The target was [ribosomal protein bS18]-alanine N-acetyltransferase.

Target sequence: MTLADLPAVMVIEHESFTLPWSEEAFRNELTHNHFARYQIMEYRGETIGYAGMWTILDEAHVTNIAVRTAYRGRHLGEKLLRRMMDWAIELGMVRMTLEVRVSNIVARTLYEKMGFTPAGVRKGYYSDNHEDAIIMWCELPRSQSETGEGSEGSW

Starting minibinder sequence: SREERERRRRERRERIEREKAPIEERLAIYSGVPEEDIEEAARLGLGGSSASLRDEPVNPRKRLRYMKETLRRALARLRALQ

A model of the two together, with the target as the first chain:
């Protein structure tokens, strides 16, 4: 994600969230946040989604995943999260974390299939109904380049 | 060898110091947010994780607290390695 992507990202942000980040918030993340890692998803030259994480030491903390409403229901959110996991592995992260509503059984089931497990609760984390968040963690496989397993700096 | 172990210790100390600086900087930014500006926390990128691919109206005060706690835990891990 670059500053040039922000107009399209802001469209997605406003249609996806009731408490959207500002354009200034994204601009700050891209230019002043050492930990921030953001990418977009394109389809036929259109930005249709984006995801972000913070990489702190050996941990990846997912910040945002959004897919345009018109493109939901096509497993694109899962695909985007898998791409974020692959990027985190490449950057040397050994685990990833995210937060999800207790009531969001669909997302929780998906994350469990992807290797995430429950690890705690953030009480009253969501401001609309004071619902708790489940904190989930996933262990990440080591990068081939970091382990040196059967590869000379590549796959 | 003794020389290789000493080199590894030096490289580790230098890495630890390089990793501490951005954590301390980000923690200072979050610790300096005035009480009246917390409503803008979502606009300042302190909003919730959207891993559920749904609307995530996260409590900005709680998210700020947890982001600071995450940074403090990272610093504690680095200090334990010194």
């Amino acid at each position: 994600m670059t500053l040039a992507d922000l107009p399209a990202v802001m469209v997605i942000e406003h249609e996806s969230f009731t408490l959207p980040w500002s354009e200034e918030a994204f601009r700050n993340e891209l230019t002043h946040n050492h930990f921030a890692r953001y990418q977009i998803m394109e389809y036929r030259g259109e930005t249709i989604g984006y995801a972000g994480m913070w990489t702190i030491l050996d941990e990846a903390h997912v910040t945002n995943i959004a897919v345009r409403t018109a493109y939901r229901g096509r497993h694109l959110g899962e695909k985007l999260l898998r791409r974020m996991m692959d990027w985190a592995i490449e950057l040397g992260m050994v685990r990833m974390t995210l937060e999800v509503r207790v009531s969001n059984i669909v997302a929780r089931t998906l994350y469990e299939k992807m290797g995430f497990t429950p690890a705690g609760v953030r009480k009253g984390y969501y401001s609309d109904n004071h619902e708790d968040a489940i904190i989930m963690w996933c262990e990440l496989p080591r990068s081939q380049s970091e382990t040196g397993e059967g590869s000379e700096g590549s796959w | 060898s003794r020389e290789e172990r000493e080199r590894r210790r030096r490289e580790r100390r230098e890495r630890i110091e390089r990793e501490k600086a951005p954590i301390e900087e980000r923690l200072a930014i979050y610790s300096g947010v005035p009480e009246e500006d917390i409503e803008e926390a979502a606009r300042l990128g302190l909003g919730g994780s959207s891993a559920s691919l749904r609307d995530e109206p996260v409590n900005p005060r709680k998210r700020l607290r947890y982001m600071k706690e995450t940074l403090r835990r990272a610093l504690a891990r680095l200090r334990a390695l010194q």

Every structure and binding outcome described here was predicted by computation rather than measured.

The first trial changed binder glutamate 19 to lysine, in helix 1, where the glutamate had only grazed the target's Leu57. The variant's predicted affinity for the target was maintained. The lysine lay against the target's Trp155 and hydrogen-bonded to its backbone, but binder Ala51 and Ser52 lost their contacts with the target's Tyr111, perhaps cancelling the gain. The starting design remained the running best.

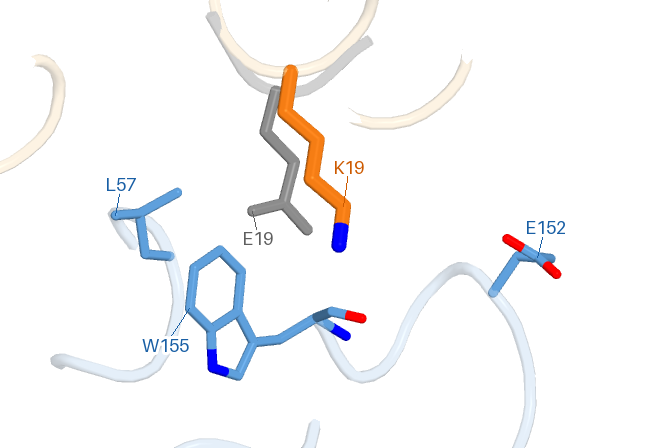
Glutamate 19 to lysine, with the old side chain in gray, the new one in orange, and target Leu57, Glu152 and Trp155 in blue. Dashes in these pictures mark polar contacts in a single prediction; the description keeps to bonds found in a majority of the models.

Trial 2 combined tyrosine 30 to methionine, in helix 1, with lysine 62 to threonine, in helix 3. The tyrosine had rested on the target's Trp54, while the lysine had run along its Gly124 and Tyr125 and bonded to the Lys123 backbone. The pair left predicted binding essentially unchanged. Met30 found no lasting partner and the shorter Thr62 reached only Tyr125, so the lost contacts were probably dispensable or offset elsewhere.

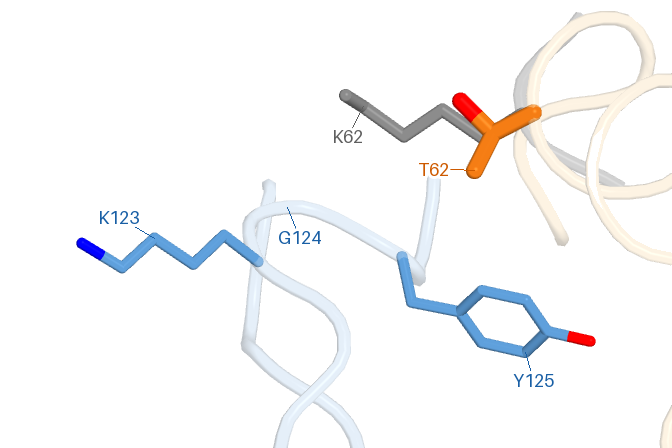
Lysine 62 to threonine, beside target Lys123, Gly124 and Tyr125.

Trial 3 took leucine 44 to phenylalanine, at a helix 2 position that had scarcely reached the target's Ala25. Predicted binding resembled that of the running best. The ring packed against the target's Trp21 and Phe26, a natural setting for an aromatic residue, but the binder shifted its pose and gained no net advantage.

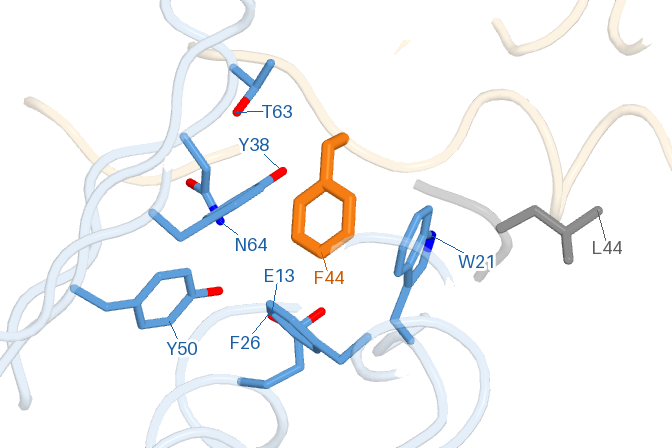
Leucine 44 to phenylalanine near target Trp21 and Phe26, with the old binder overlaid on the new pose.

Trial 4 paired glycine 48 to phenylalanine, in the binder's long loop, with alanine 74 to glutamate, in helix 3. The glycine had brushed the target's Thr63 and Asn64, and the alanine had sat against its Leu57. Predicted affinity fell sharply. No reliable bound arrangement emerged, so there were no new contacts to read. A bulky ring might have hindered the loop, or a carboxylate might have been unwelcome beside leucine; the trial could not separate these possibilities.

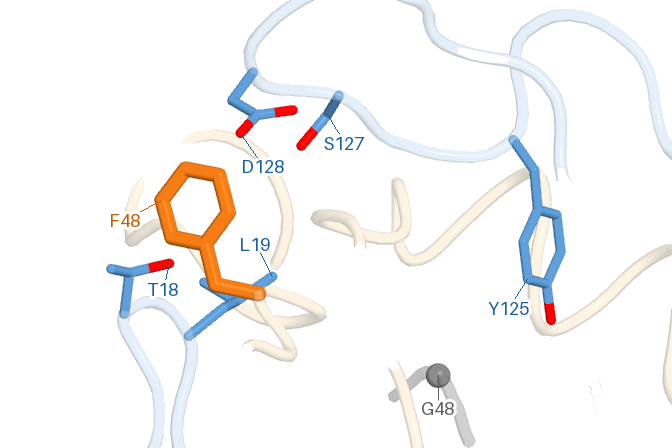
Glycine 48 to phenylalanine, overlaid on the earlier design's pose, with target Thr18, Leu19, Tyr125, Ser127 and Asp128.

In trial 5, leucine 53 to isoleucine altered a loop residue in light contact with the target's Ile65, Ala66 and Arg72. The substitution left modelled binding about where it was. Isoleucine settled against the target's Ile65 and Gly77, while the loop's contacts with Tyr111 slipped. Either aliphatic shape apparently served.

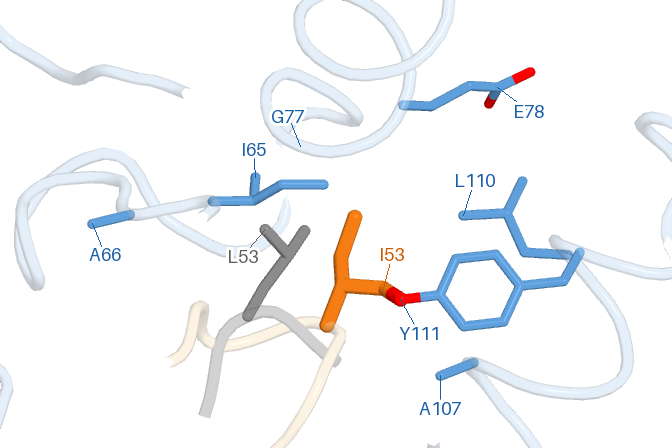
Leucine 53 to isoleucine, among target Ile65, Ala66, Gly77 and Tyr111.

Trial 6 changed glutamate 56 to aspartate. This loop glutamate had made only glancing contact with the target's Phe17, Arg101 and Tyr126. Predicted binding by the variant surpassed that of the running best. The aspartate packed against Arg101 and Tyr126 and formed a salt bridge with the arginine. Since the charge was the same, the likely explanation was geometry: a side chain shorter by one methylene placed its carboxylate better and had less freedom to lose on binding. Asp56 was carried forward in the new running best.

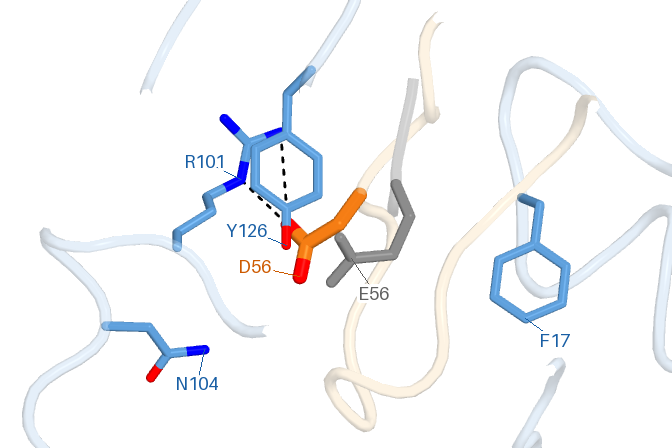
Glutamate 56 to aspartate, with target Phe17, Arg101, Asn104 and Tyr126.

Trial 7 introduced aspartate 55 to glutamate in the loop and tyrosine 66 to glutamate in helix 3. The aspartate had packed on the target's Phe17 and Thr18, hydrogen-bonding to both the side chain and backbone of the threonine, and the tyrosine had leaned on its Arg122. The variant's computed affinity decreased. Glu55 kept only the Phe17 contact, while Glu66 made a salt bridge with Arg122. That ion pair evidently did not make up for the lost hydrogen bonds, the lost ring, or both.

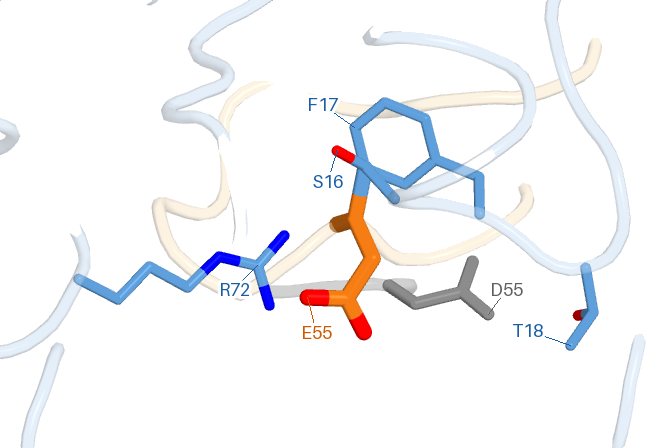
Aspartate 55 to glutamate, beside target Ser16, Phe17 and Thr18.

Trial 8 tested aspartate 55 to arginine alone, again replacing the residue bonded to the target's Thr18. This charge reversal left predicted binding much the same. The long arginine found other partners on the target, forming a salt bridge with Glu13, a hydrogen bond with Asn64, and packing against Phe17 and Trp21. These may have balanced the loss of Thr18 and of several neighbouring loop contacts.

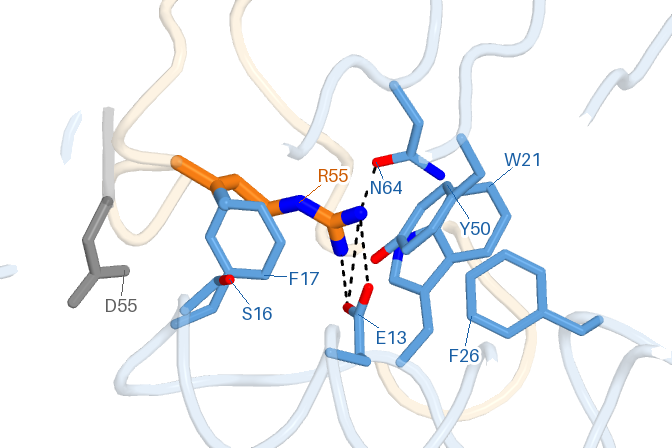
Aspartate 55 to arginine, with target Glu13, Phe17, Trp21 and Asn64.

Trial 9 combined arginine 26 to tryptophan, in helix 1, with alanine 74 to glutamate. The arginine had bonded to the target's His32 backbone and packed on Asn33 and Phe35; the alanine had faced its Leu57. Predicted binding trailed far behind that of the running best. Trp26 kept the packing but lost the hydrogen bond. Glu74 lay against the target's Ile56 and Leu57, close to the negative charges of Asp58 and Glu59. Repulsion there was a plausible cause, as both variants carrying Glu74 fared very poorly, though it was never tested alone.

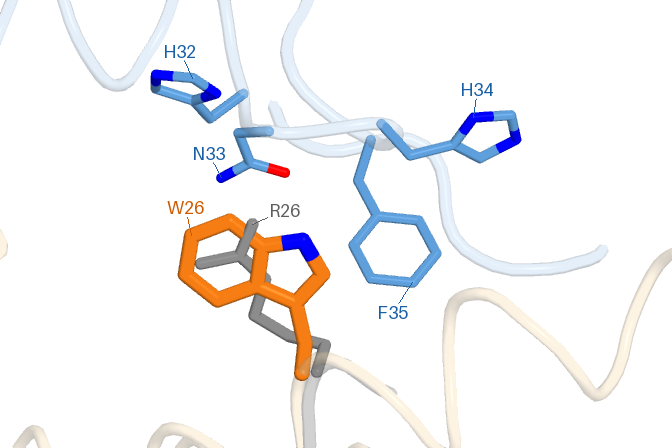
Arginine 26 to tryptophan, against target His32, Asn33, His34 and Phe35.

Trial 10 changed alanine 41 to valine and aspartate 55 to glycine. The alanine, in helix 2, had no persistent target contact, whereas the aspartate had engaged the target's Phe17 and Thr18. Predicted affinity was maintained. Val41 also stayed clear of the interface, and Gly55 merely skimmed the target's Ser16 and Phe17. The Thr18 hydrogen bonds thus seemed dispensable in this design, which cast some suspicion on position 66 in trial 7.

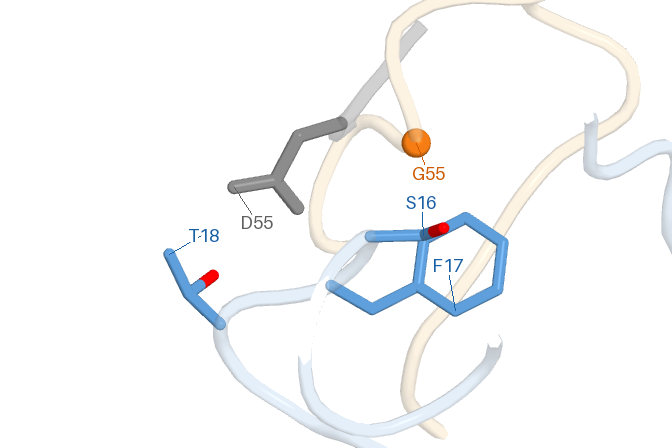
Aspartate 55 to glycine, near target Ser16, Phe17 and Thr18.

In trial 11, proline 57 to phenylalanine replaced a loop residue that had packed on the target's Leu19 and Asp128 and hydrogen-bonded through its backbone to Ser127. The substitution made little difference to predicted binding. Phenylalanine preserved those interactions and also reached the target's Thr18, while other loop contacts were traded. Bonds made by the main chain can survive a change of side chain, which probably explained the tolerance.

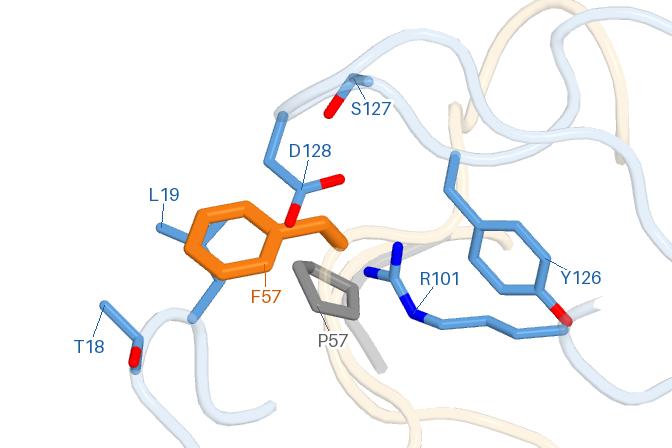
Proline 57 to phenylalanine, with target Thr18, Leu19, Ser127 and Asp128.

Trial 12 took alanine 42 to valine, in helix 2, where the alanine had been in marginal contact with the target's Ala25. Modelled binding resembled that of the running best. Valine came no closer to a real contact, so its extra carbons presumably had little to act on.

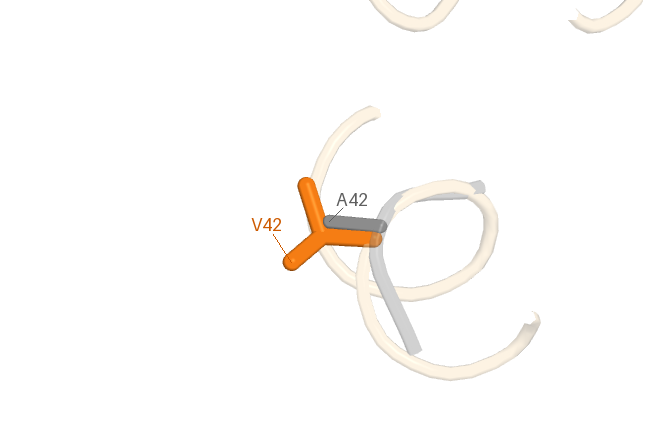
Alanine 42 to valine, with no target residue near enough to be drawn.

Trial 13 joined proline 22 to leucine, in helix 1, with serine 52 to glycine, in the loop. The proline had packed on the target's His34 and Phe35, and the serine had lightly touched its Val100, Asn104, Ala107 and Tyr111. The variant's predicted affinity increased. Leu22 retained only His34, and the Gly52 backbone hydrogen-bonded to Asn104. Binder Ser50 gained a bond to the target's Glu99 backbone, while binder Arg15 and Ile16 engaged the target's Ser154 and Trp155, respectively. Glycine may have let the loop seat more closely, and leucine may have steadied the helix, but neither substitution was isolated. Both were carried forward with Asp56 as the running best.

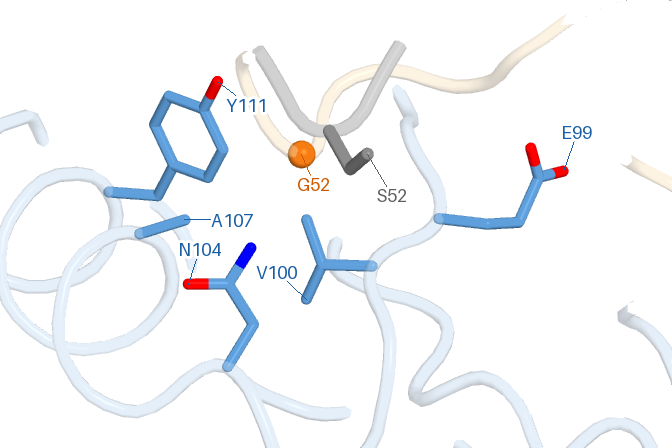
Serine 52 to glycine, among target Glu99, Val100, Asn104, Ala107 and Tyr111.

Trial 14 paired aspartate 55 to arginine with arginine 72 to glutamate. The aspartate still held the target's Phe17 and Thr18 and now also bonded through its backbone to Arg101; Arg72, in binder helix 3, had no regular target partner. The pair weakened predicted binding. Neither new residue made a steady contact, the pose moved, and binder Leu46, Gly47 and Ser49 lost their hold on the target's Trp54, Trp21 and Phe17. The loop might have become less accommodating since trial 8, although an indirect effect of Glu72 was also possible.

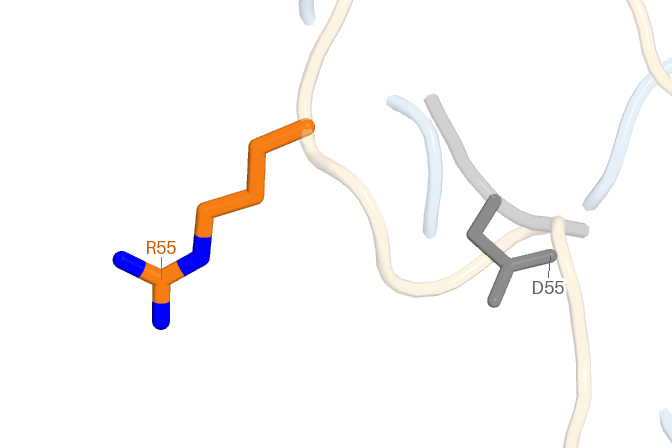
Aspartate 55 to arginine, with the old binder overlaid on the new pose and no target residue near enough to be drawn.

Trial 15 combined aspartate 55 to arginine with proline 57 to phenylalanine. The aspartate had contacted the target's Phe17, Thr18 and Arg101, and the proline its Leu19, Ser127 and Asp128. Computed binding trailed that of the running best. Arg55 made only a salt bridge to the target's Glu13, Phe57 kept Ser127 and Asp128 but not Leu19, and binder Ser50 and Ala51 lost their bonds to the target's Glu99 backbone. Each substitution had been tolerated singly in an earlier design, so the cost likely arose from combining them or from the changed background.

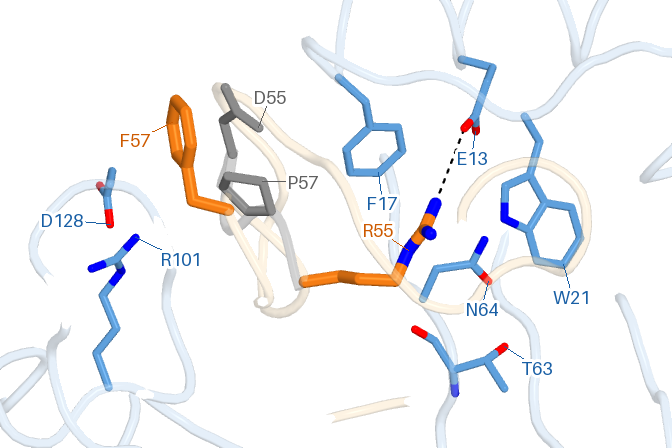
Proline 57 to phenylalanine and aspartate 55 to arginine, with target Glu13, Phe17, Trp21, Arg101 and Asp128.

Trial 16 made glycine 48 to proline alongside aspartate 55 to arginine. The glycine had just reached the target's Leu19 and Trp21, and the aspartate had its Phe17, Thr18 and Arg101 contacts. Predicted affinity decreased. Pro48 had no stable partner, Arg55 touched only Phe17, and binder Leu46, Gly47 and Ser49 again lost contacts. Proline may have constrained the loop awkwardly, but Arg55 was common to all three of these variants, and the blame could not be divided.

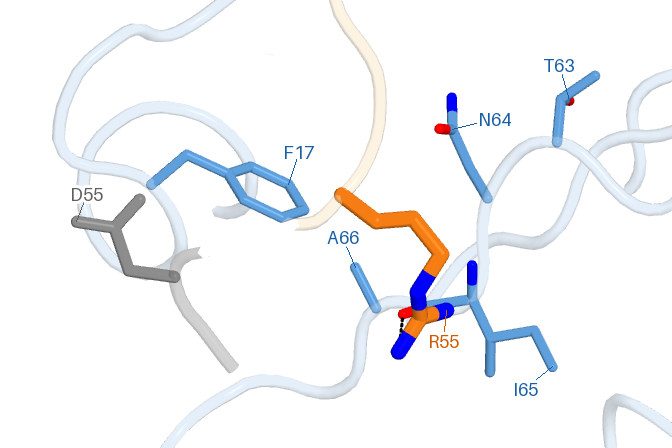
Aspartate 55 to arginine near target Phe17, Thr63 and Asn64, with the old binder overlaid on the new pose.

Trial 17 changed tyrosine 66 to aspartate and methionine 67 to isoleucine, both in helix 3. The tyrosine had hydrogen-bonded to the target's His61 and packed on Arg122, and the methionine had rested on its Trp54. Together the substitutions weakened predicted binding. Ile67 still met Trp54, and Asp66 formed a salt bridge with Arg122, but the His61 bond and several loop contacts disappeared. As in trial 7, an acid seemed a poor exchange for the tyrosine, though a second substitution again clouded the inference.

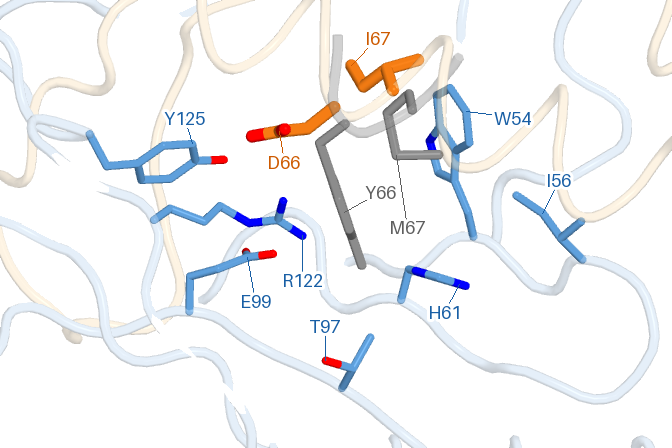
Tyrosine 66 to aspartate and methionine 67 to isoleucine, with target Trp54, His61 and Arg122.

Trial 18 took leucine 44 to asparagine, where the leucine now only skirted the target's Asn28 and Glu29. Predicted binding fell short of the running best. Asparagine made faint contact with the target's Ser22 and Ala25, while binder Leu46, Ser49 and Ser50 lost interactions. Direct contacts at position 44 did not explain the drop. Given that phenylalanine had been tolerated, a hydrophobic residue here may have helped organize the adjoining loop.

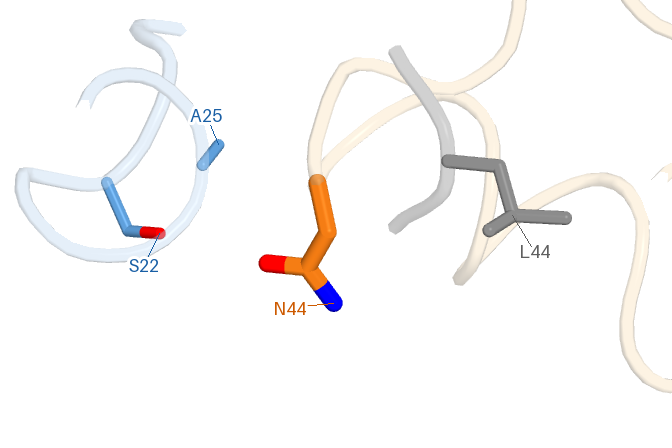
Leucine 44 to asparagine near target Ser22 and Ala25, with the old binder overlaid on the new pose.

The best design overall came from trial 13 and carried proline 22 to leucine, serine 52 to glycine and glutamate 56 to aspartate. It was predicted to bind far better than the starting design, with a confidently modelled interface.

Final sequence: SREERERRRRERRERIEREKALIEERLAIYSGVPEEDIEEAARLGLGGSSAGLRDDPVNPRKRLRYMKETLRRALARLRALQ

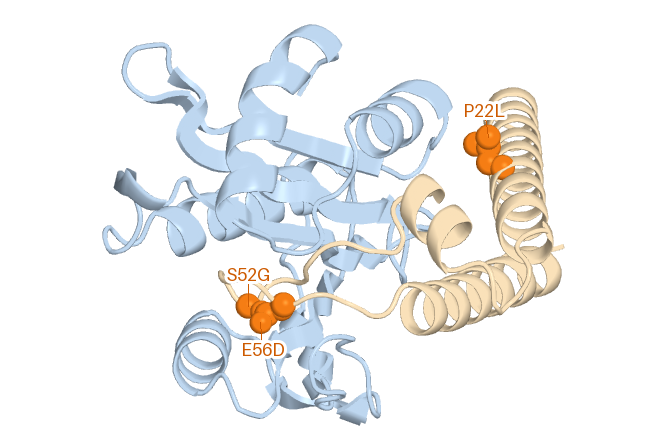
The final complex, with the target in pale blue, the binder in pale orange, and side chains that differ from the start as orange spheres.

For this target, the predictions favored a closely fitted loop supported by helices 1 and 3. The clearest preference was for a short acid at binder position 56, against the target's Arg101 and Tyr126. Glycine at 52 and leucine at 22 were favored as a pair. Binder Ser50, Ala51, Gly52, Pro57 and Asn59 supplied hydrogen bonds, mostly through the main chain, to the target's Glu99, Asn104, Tyr125 and Ser127, while position 53 suited an aliphatic residue near its Ile65.

On the helices, the favored design placed nonpolar Ile23, Met67, Leu71, Ala74 and Leu78 against the target's Phe35, Trp54, Ile56 and Leu57. It kept Arg26 at the target's His32 backbone, Tyr66 by His61 and Arg122, and Arg77 paired with Asp58 and Glu59, though none of these positions was tested alone.

The predictions argued against asparagine at binder position 44 and, on the evidence of paired substitutions, against glutamate at 74, acids at 66, phenylalanine or proline at 48, and arginine at 55 once Leu22 and Gly52 were present. A new salt bridge or aromatic contact was not enough in itself; the predictions favored additions that left the loop well seated.